# An antibody against the autoproteolytic subunit of DNA polymerase V

The target was the autoproteolytic subunit of bacterial DNA polymerase V, an error-prone enzyme that copies past DNA damage. Its site combined largely hydrophobic strands with a short helical stretch and several charged loops.

Target sequence: MKVTYLGSAEVPALLRKRVCIPLYSDKVSAGFPSPAQDFVEQTLDLNELCIQHPSATFFVRTQGDSMIEAGIHSGDVLIVDRSLEAKHGDIIIACIHGEMTVKVLELRPSVLLRPKNKAYPAIPITEDSGLEVFGVVTGVVRKFDR

Starting antibody Fv: VH: QVQLQESGPGLVKPSETLSLTCTVSGFTYDFHFIHWVRQAPGKGLEWLGVINLFAETEYNTPFTSRLTISVDTSKNQFSLKLSSVTAADTAVYYCARELHVSLPHWGQGTLVTVSS VL: EIVLTQSPDFQSVTPKEKVTITCRASQSVEKLVHWYQQKPDQSPKLLIKHASTLMSGIPSRFSGSGSGTDFTLTINSLEAEDAATYYCQQSFSDPWTFGQGTKLEIK

Predicted structure:
């Protein structure tokens, strides 16, 4: 899965605008919306929800289908935090063989990069692989067209 | 093997613009965060700012009016310009490549002296 | 701006002894503290990233610990080549900041 850099999450403090939208405590039932005023739990700023380290966080756009079983589709925006140390099972942005990619990092029993699509093989990592991990994917944003 | 090399004039007159270049090699792709750090003689390290290959920048607050960091993507060259310099800007200037919000790769540094 | 305060500023140390250098942040920086060694007329060298991760090629006598506001660099058996100035640095928020430095000398 290819990625295209979109930009950093960091903005100057004077340009930041907190956008707090009500978060309701009840799930929306199919066909029967709840009265919104009775269930306001708190307000939500999406940036505060999704971005813990703005100065270390960047966005990429994905292309391809190697991660569809993880719910990542072509055209999605990934939230990538470069301050996190990658753990076994994390979805990561990495470079291997000179190509940037999105995969699951597996550390046990051996080091490999695993796609989340059965049509693609896992990539074993050896000392000669030249792996660089750039960050951990902490979120996916998909905006539907109308 | 990432390598960084700073270059530029070693002497700059007061009130003029300090101009430096950092040439980076050993990269095989476009994701680079390049930082500039300076060190006055006998003093500590001072972070100046950061740029990526898409020309997005962040500057340390005291420098926002005088500092410009830029990139020429065709040459993998990063430039620093500091205008209206004084003797307080005399320092060794480093460029460094970030990985995982740390700086594992540094240039050798270049001394810039601000003097008449 | 996050201020990093190192202690001590200077220490003269006998070889083979254990050395401890502390770094205190003015607010929580989680584990986003990194330690650098700088010898005279040389560039800084990254020793430890993310508070405790030892960089490849750095001797195992170096270790780091801490989180939040208090961080420690430890040299378990000081060697003569460890005489240098040591800096902590935070990358939790912009601007990135360095501690004032700790100079180690050999007795």
């Amino acid at each position: 899965m290819k990625v295209t850099y979109l930009g950093s999450a960091e903005v100057p403090a004077l340009l930041r605008k907190r956008v707090c939208i009500p978060l309701y405590s009840d799930k929306v039932s199919a066909g029967f919306p709840s009265p919104a005023q009775d269930f306001v739990e708190q307000t939500l700023d999406l940036n505060e929800l999704c971005i813990q380290h703005p100065s270390a966080t960047f966005f990429v756009r994905t292309q391809g289908d190697s991660m569809i079983e993880a719910g990542i589709h072509s055209g999605d925006v990934l939230i990538v935090d470069r301050s996190l140390e990658a753990k076994h099972g994390d979805i990561i942005i990495a470079c291997i063989h000179g190509e940037m990619t999105v995969k699951v990092l597996e550390l046990r029993p051996s080091v490999l990069l695993r796609p989340k699509n059965k049509a693609y093989p896992a990539i074993p990592i050896t000392e000669d692989s030249g792996l660089e991990v750039f960050g951990v994917v902490t979120g996916v944003v998909r905006k539907f067209d109308r | 093997q990432v390598q960084l090399q700073e270059s530029g004039p070693g002497l700059v007159k007061p009130s003029e613009t300090l101009s430096l270049t950092c040439t980076v090699s050993g990269f095989t792709y476009d994701f680079h965060f390049i930082h500039w750090v300076r060190q006055a003689p006998g003093k500590g390290l001072e972070w100046l700012g950061v740029i990526n290959l898409f020309a997005e920048t962040e500057y340390n607050t005291p420098f926002t009016s005088r500092l410009t960091i830029s990139v020429d993507t065709s040459k993998n060259q990063f430039s620093l310009k500091l205008s209206s310099v004084t003797a307080a800007d005399t320092a060794v200037y480093y460029c460094a490549r970030e990985l995982h919000v740390s700086l594992p790769h540094w240039g050798q540094g270049t001394l810039v002296t601000v003097s008449s | 701006e996050i201020v990093l305060t190192q202690s001590p500023d200077f220490q003269s140390v006998t070889p083979k002894e254990k050395v401890t250098i502390t770094c205190r942040a003015s607010q929580s920086v989680e584990k986003l503290v990194h330690w650098y060694q700088q010898k005279p007329d040389q560039s800084p060298k990254l020793l430890i990233k993310h508070a405790s991760t030892l960089m490849s090629g750095i001797p195992s006598r170096f270790s780091g610990s801490g989180s939040g506001t208090d961080f420690t660099l430890t040299i378990n058996s000081l060697e003569a080549e460890d005489a240098a100035t040591y800096y902590c640095q935070q990358s939790f928020s912009d601007p990135w900041t360095f501690g004032q430095g700790t100079k180690l000398e050999i007795k």

All structures and binding effects described here were computed, and none was measured. Antibody residues carry the prefix H: or L: for the heavy or light chain, target residues carry none, and numbering runs sequentially along each chain. Each step made one or two swaps in the template, meaning the best design so far.

## The heavy-chain loops around Arg82

Step 1 put tryptophan in place of both H:Leu99 and H:Val101, and was computed to be unfavorable. In the template, the leucine rested on Phe134 and the valine fitted against Ala56, Arg82 and Ser83. The variant could not be placed reliably on the target, so crowding by the two large rings was only a plausible explanation.

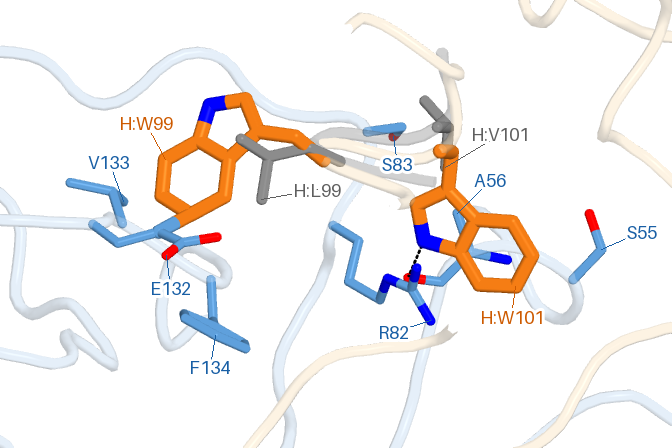
Tryptophan in place of H:Leu99 and H:Val101 near Ala56, Arg82, Ser83 and Phe134, with old side chains gray, new ones orange and target residues blue. Dashes in these pictures mark polar contacts in a single prediction; some don't hold up in repeat predictions, and the text doesn't count them.

With glutamate in place of H:Phe33 and tyrosine in place of H:Glu98, step 2 had lower predicted affinity. Both original residues engaged Arg82, the ring by packing and the carboxylate through a salt bridge. No dependable model of the complex emerged, but relocating the acid evidently did not make up for that arrangement.

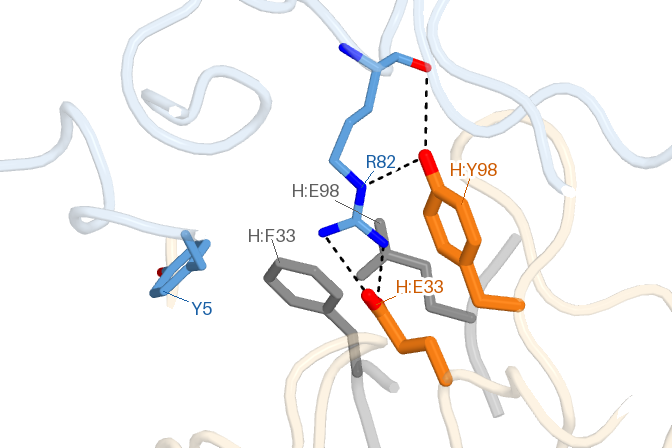
Glutamate in place of H:Phe33 and tyrosine in place of H:Glu98, with Tyr5 and Arg82.

Step 3 tried serine in place of H:Phe33 and arginine in place of H:Glu98, and the predicted effect was negative. The binding geometry was uncertain, though Arg82 would presumably have lost an aromatic neighbor and faced a positive charge instead of an acid.

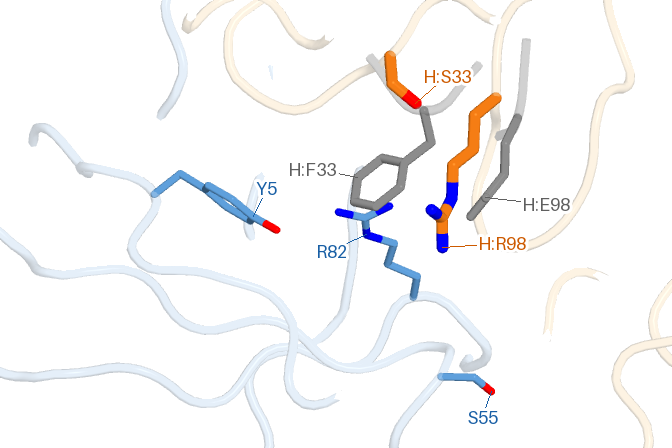
Serine in place of H:Phe33 and arginine in place of H:Glu98, near Tyr5, Ser55 and Arg82.

In step 4, a variant with glutamine in place of both H:Glu56 and H:Val101 was predicted to bind more weakly. The glutamate had hydrogen-bonded to Tyr5 and the Ser8 backbone, while the valine had supplied compact nonpolar packing beside Arg82. Either swap could have been responsible, and no trustworthy structure was obtained. The starting design remained the template.

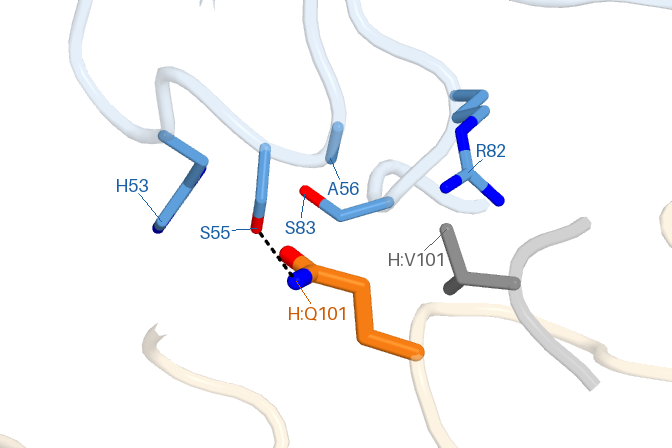
Glutamine in place of H:Val101, near Ala56, Arg82 and Ser83.

## The hydrophobic strands

Tryptophan in place of H:Phe31, in step 5, was computed to be favorable and was carried forward. The phenylalanine had lain against Tyr5, Phe58, Val60 and Met100. The indole kept these partners and also reached Val3 and Phe134, suggesting that the broader ring covered this nonpolar surface more fully.

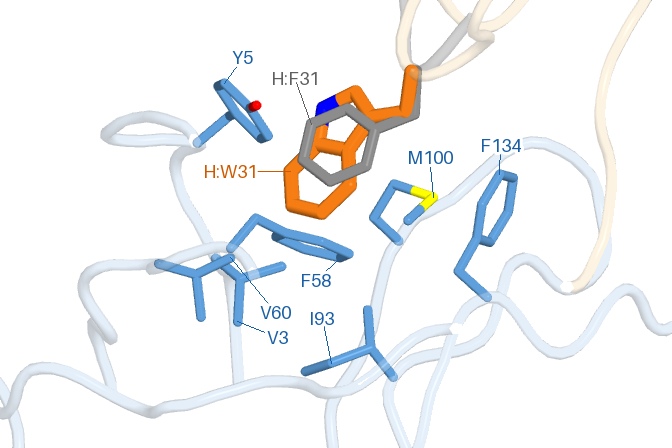
Tryptophan in place of H:Phe31, among Val3, Tyr5, Phe58, Val60, Met100 and Phe134.

Step 6 introduced proline in place of H:Leu53; predicted affinity was higher, and the swap joined the template. Neither residue touched the target consistently in this comparison, so contacts did not explain the gain. Proline restricts the backbone and may have steadied the second heavy-chain loop.

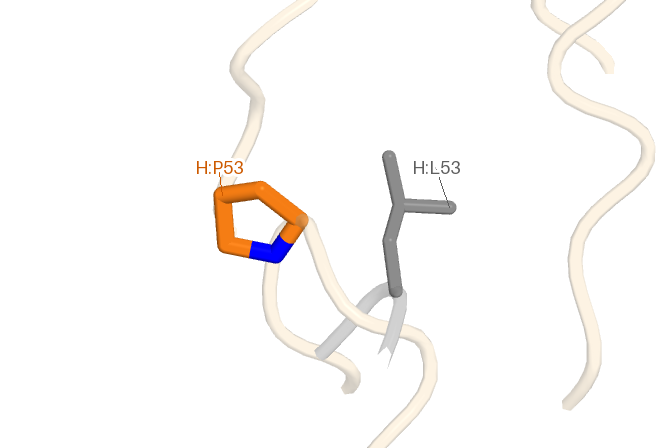
Proline in place of H:Leu53, with no target residue close enough to be drawn.

For step 7, alanine in place of H:Phe27 and aspartate in place of H:Phe33, the predicted effect was strongly negative. H:Phe27 had only grazed Glu132, whereas H:Phe33 had packed against Arg82. The variant had no well-defined binding mode. Lost packing on the target, lost support within the antibody loop, or both could have contributed.

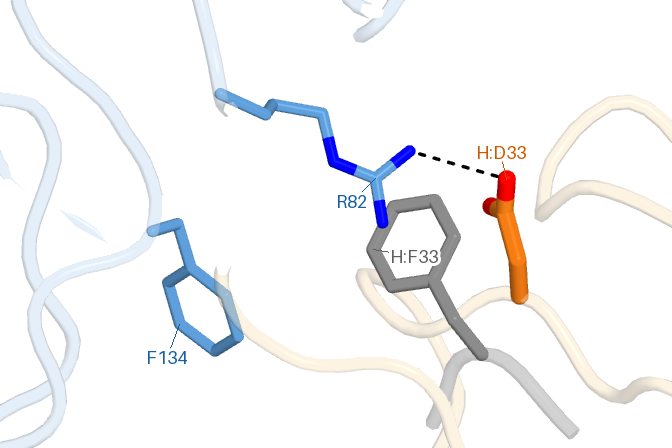
Aspartate in place of H:Phe33, with Arg82 and Phe134.

## The charged borders of the site

Step 8 combined phenylalanine in place of H:Glu58 with arginine in place of L:Lys49, and the variant was predicted to bind more tightly. The glutamate had sat near the like charge of Glu10, whereas the new ring packed against Ser8 and Glu10. The framework arginine preserved the lysine's salt bridge to Glu85. Elsewhere, H:Phe33 gained contact with Tyr5 and H:Phe54 with Gly7, while H:Asn52 lost its hydrogen bond to Tyr5. Relief of repulsion was a reasonable explanation, although neither swap was tested alone. Both entered the template.

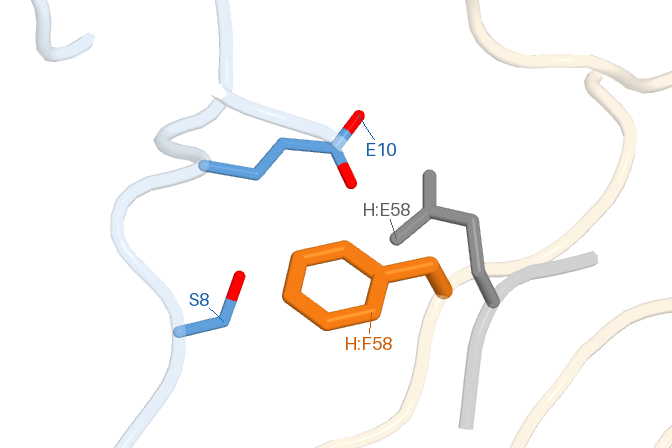
Phenylalanine in place of H:Glu58, beside Ser8 and Glu10.

Histidine in place of H:Tyr29 had a positive predicted effect in step 9 and was retained. The smaller ring kept the packing on Cys95 and the hydrogen bond to Glu132 but gave up Phe134, and H:Trp31 lost touch with Thr4 and Val60. These losses did not account for the improvement; histidine may simply have fitted better beside the acid.

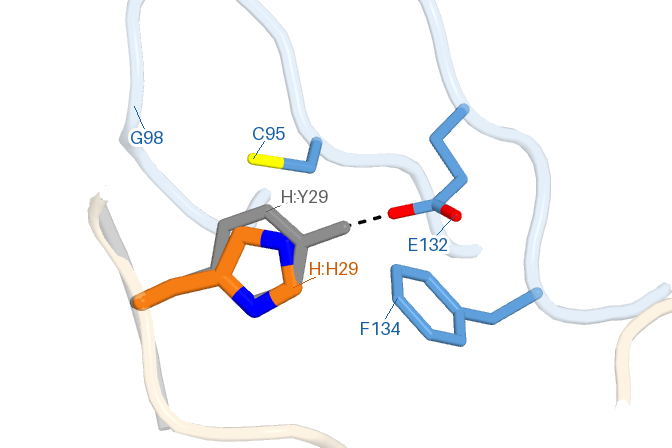
Histidine in place of H:Tyr29, near Cys95, Glu132 and Phe134.

Step 10 placed arginine at H:His29 and lysine at H:Phe33, and predicted affinity was far lower. The arginine found no lasting partner, forfeiting the contacts with Cys95 and Glu132. The lysine brought positive charge close to Arg82, where the ring had nestled among Tyr5, Phe58, Arg82 and Phe134. The second heavy-chain loop also lost contacts with Tyr5 and Ser8. Added packing by H:Trp31 and a hydrogen bond from L:His50 to the Ser83 backbone apparently could not compensate.

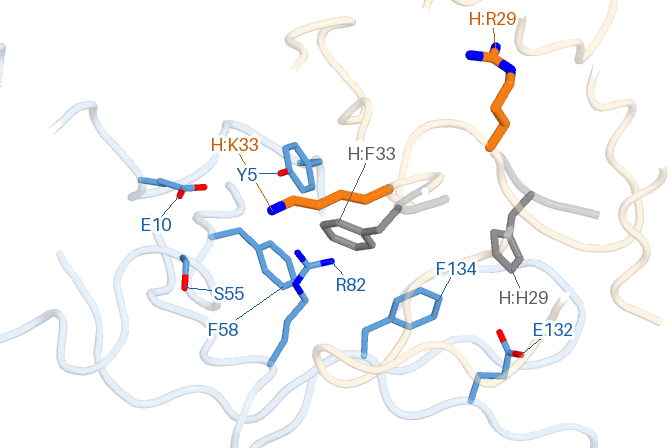
Arginine in place of H:His29 and lysine in place of H:Phe33, with Tyr5, Phe58, Arg82, Glu132 and Phe134.

## Ser55 and the target's N-terminal segment

In step 11, tyrosine in place of L:Asp94 was computed to be unfavorable. The aspartate had touched Glu10 despite their shared charge, and the tyrosine packed against both Glu10 and Ser55. The contacts left this result unexplained: trading an acid near Glu10 for a ring was not automatically helpful.

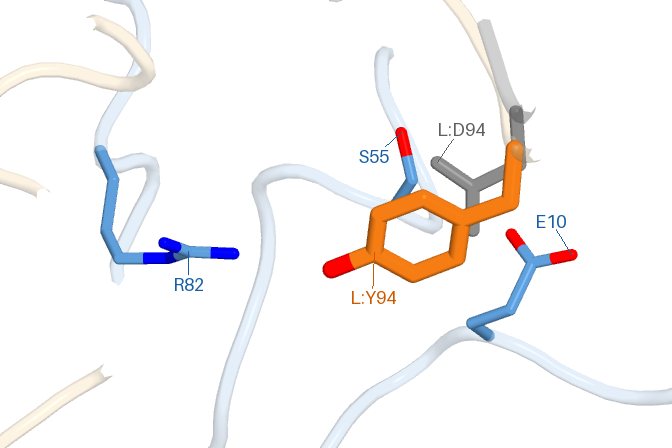
Tyrosine in place of L:Asp94, near Glu10, Ser55 and Arg82.

Asparagine in place of L:Ser93, in step 12, left predicted affinity about the same and was not adopted. Each of these small polar side chains merely brushed Ser55, consistent with a peripheral position.

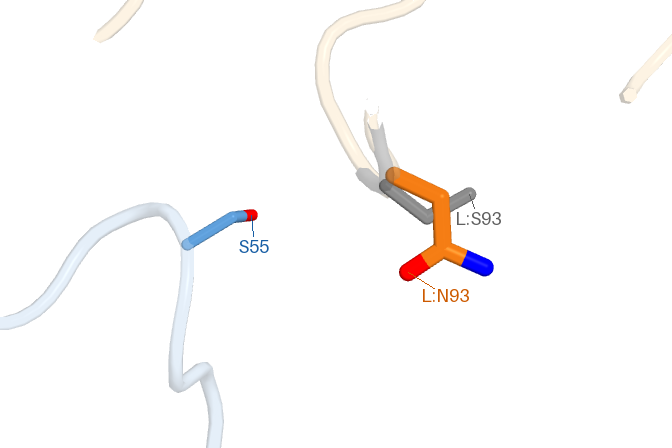
Asparagine in place of L:Ser93, beside Ser55.

Step 13, with leucine in place of H:Glu56 and glutamine in place of L:Ser93, gave a variant predicted to bind much more weakly. The glutamate had lain against Gly7 and hydrogen-bonded to the Ser8 backbone. Leucine's side chain could form no such bond and scarcely reached Ser8, while the glutamine stayed at the margin of Ser55. H:Trp31 exchanged Ile93 for Val60, and H:Phe33 lost Tyr5. The missing hydrogen bond seemed the likeliest cause, though the paired swaps left this unproven.

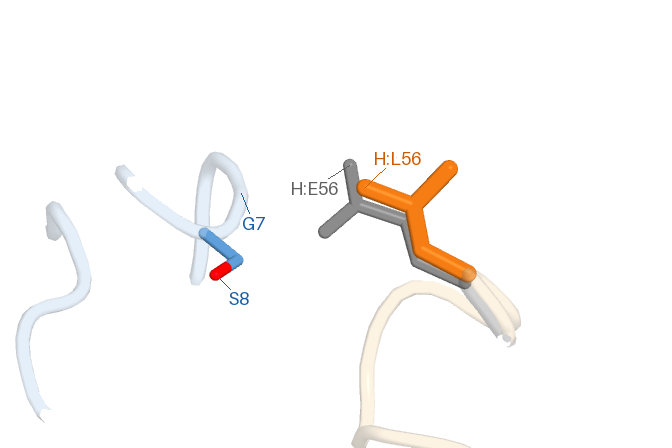
Leucine in place of H:Glu56, beside Gly7 and Ser8.

With alanine in place of H:Phe54 in step 14, the predicted effect was positive, and the variant became the template. The ring had extended over Tyr5, Leu6 and Gly7; the methyl group touched only Tyr5, while H:Trp31 regained Val60. Less bulk here may have let the neighboring loop settle more closely onto the strands.

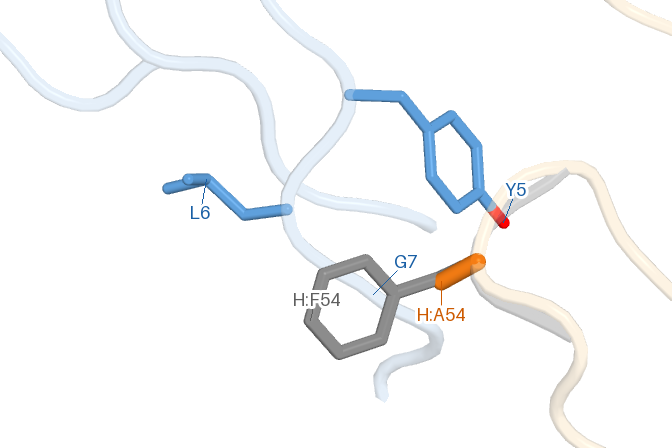
Alanine in place of H:Phe54, along Tyr5, Leu6 and Gly7.

Step 15, glutamate in place of L:Asp94, was computed to be roughly neutral, and the template stood. The longer side chain shifted its packing from Glu10 to Ser55, but its negative charge remained near Glu10.

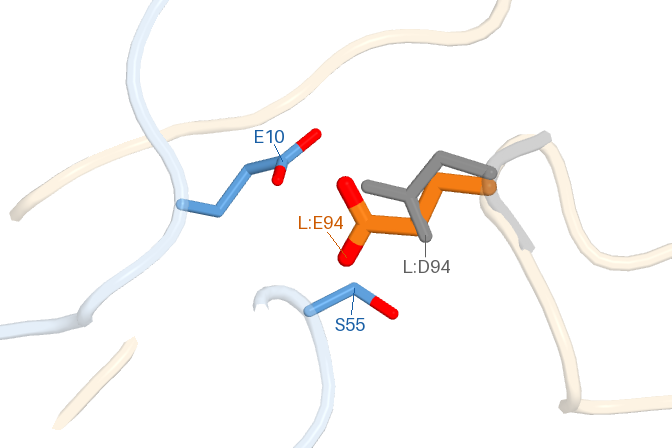
Glutamate in place of L:Asp94, with Glu10 and Ser55.

## The interface as a whole

The best design of the series was the template from step 14, predicted to bind far more tightly than the start and with a confidently modelled interface. It differed from the start by H:His29, H:Trp31, H:Pro53, H:Ala54, H:Phe58 and L:Arg49.

Final sequence: VH: QVQLQESGPGLVKPSETLSLTCTVSGFTHDWHFIHWVRQAPGKGLEWLGVINPAAETFYNTPFTSRLTISVDTSKNQFSLKLSSVTAADTAVYYCARELHVSLPHWGQGTLVTVSS VL: EIVLTQSPDFQSVTPKEKVTITCRASQSVEKLVHWYQQKPDQSPKLLIRHASTLMSGIPSRFSGSGSGTDFTLTINSLEAEDAATYYCQQSFSDPWTFGQGTKLEIK

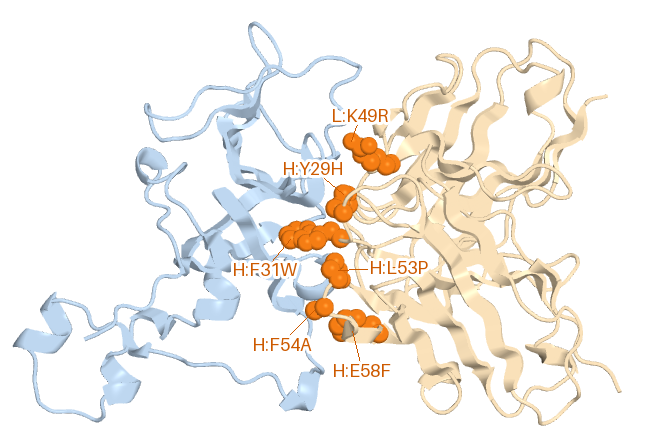
The whole final complex, with the target pale blue, the antibody pale orange and the side chains that differ from the start as orange spheres.

The predictions favored an aromatic center with polar partners around it. H:Trp31 supplied a broad ring for the hydrophobic strands, and H:Phe33 spanned Tyr5, Phe58 and Arg82. Beside them, the acidic H:Glu98 paired with Arg82, and the aliphatic H:Leu99 and H:Val101 provided packing. Target acids met basic or hydrogen-bonding groups: H:His29 and H:Arg97 at Glu132, and L:Arg49 and L:His50 at Glu85. Along the N-terminal segment, the preferred combination was compact H:Pro53 and H:Ala54, both against Tyr5 in the final model, a hydrogen-bond acceptor at H:Glu56, and an uncharged ring at H:Phe58.

The predictions disfavored tyrosine at L:Asp94 and paired tryptophans in the third heavy-chain loop. Every variant that replaced H:Phe33, H:Glu56, H:Glu98 or H:Val101 also had lower predicted affinity, although each carried two swaps. On that evidence, the safer course was to preserve those side chains and avoid adding positive charge beside Arg82.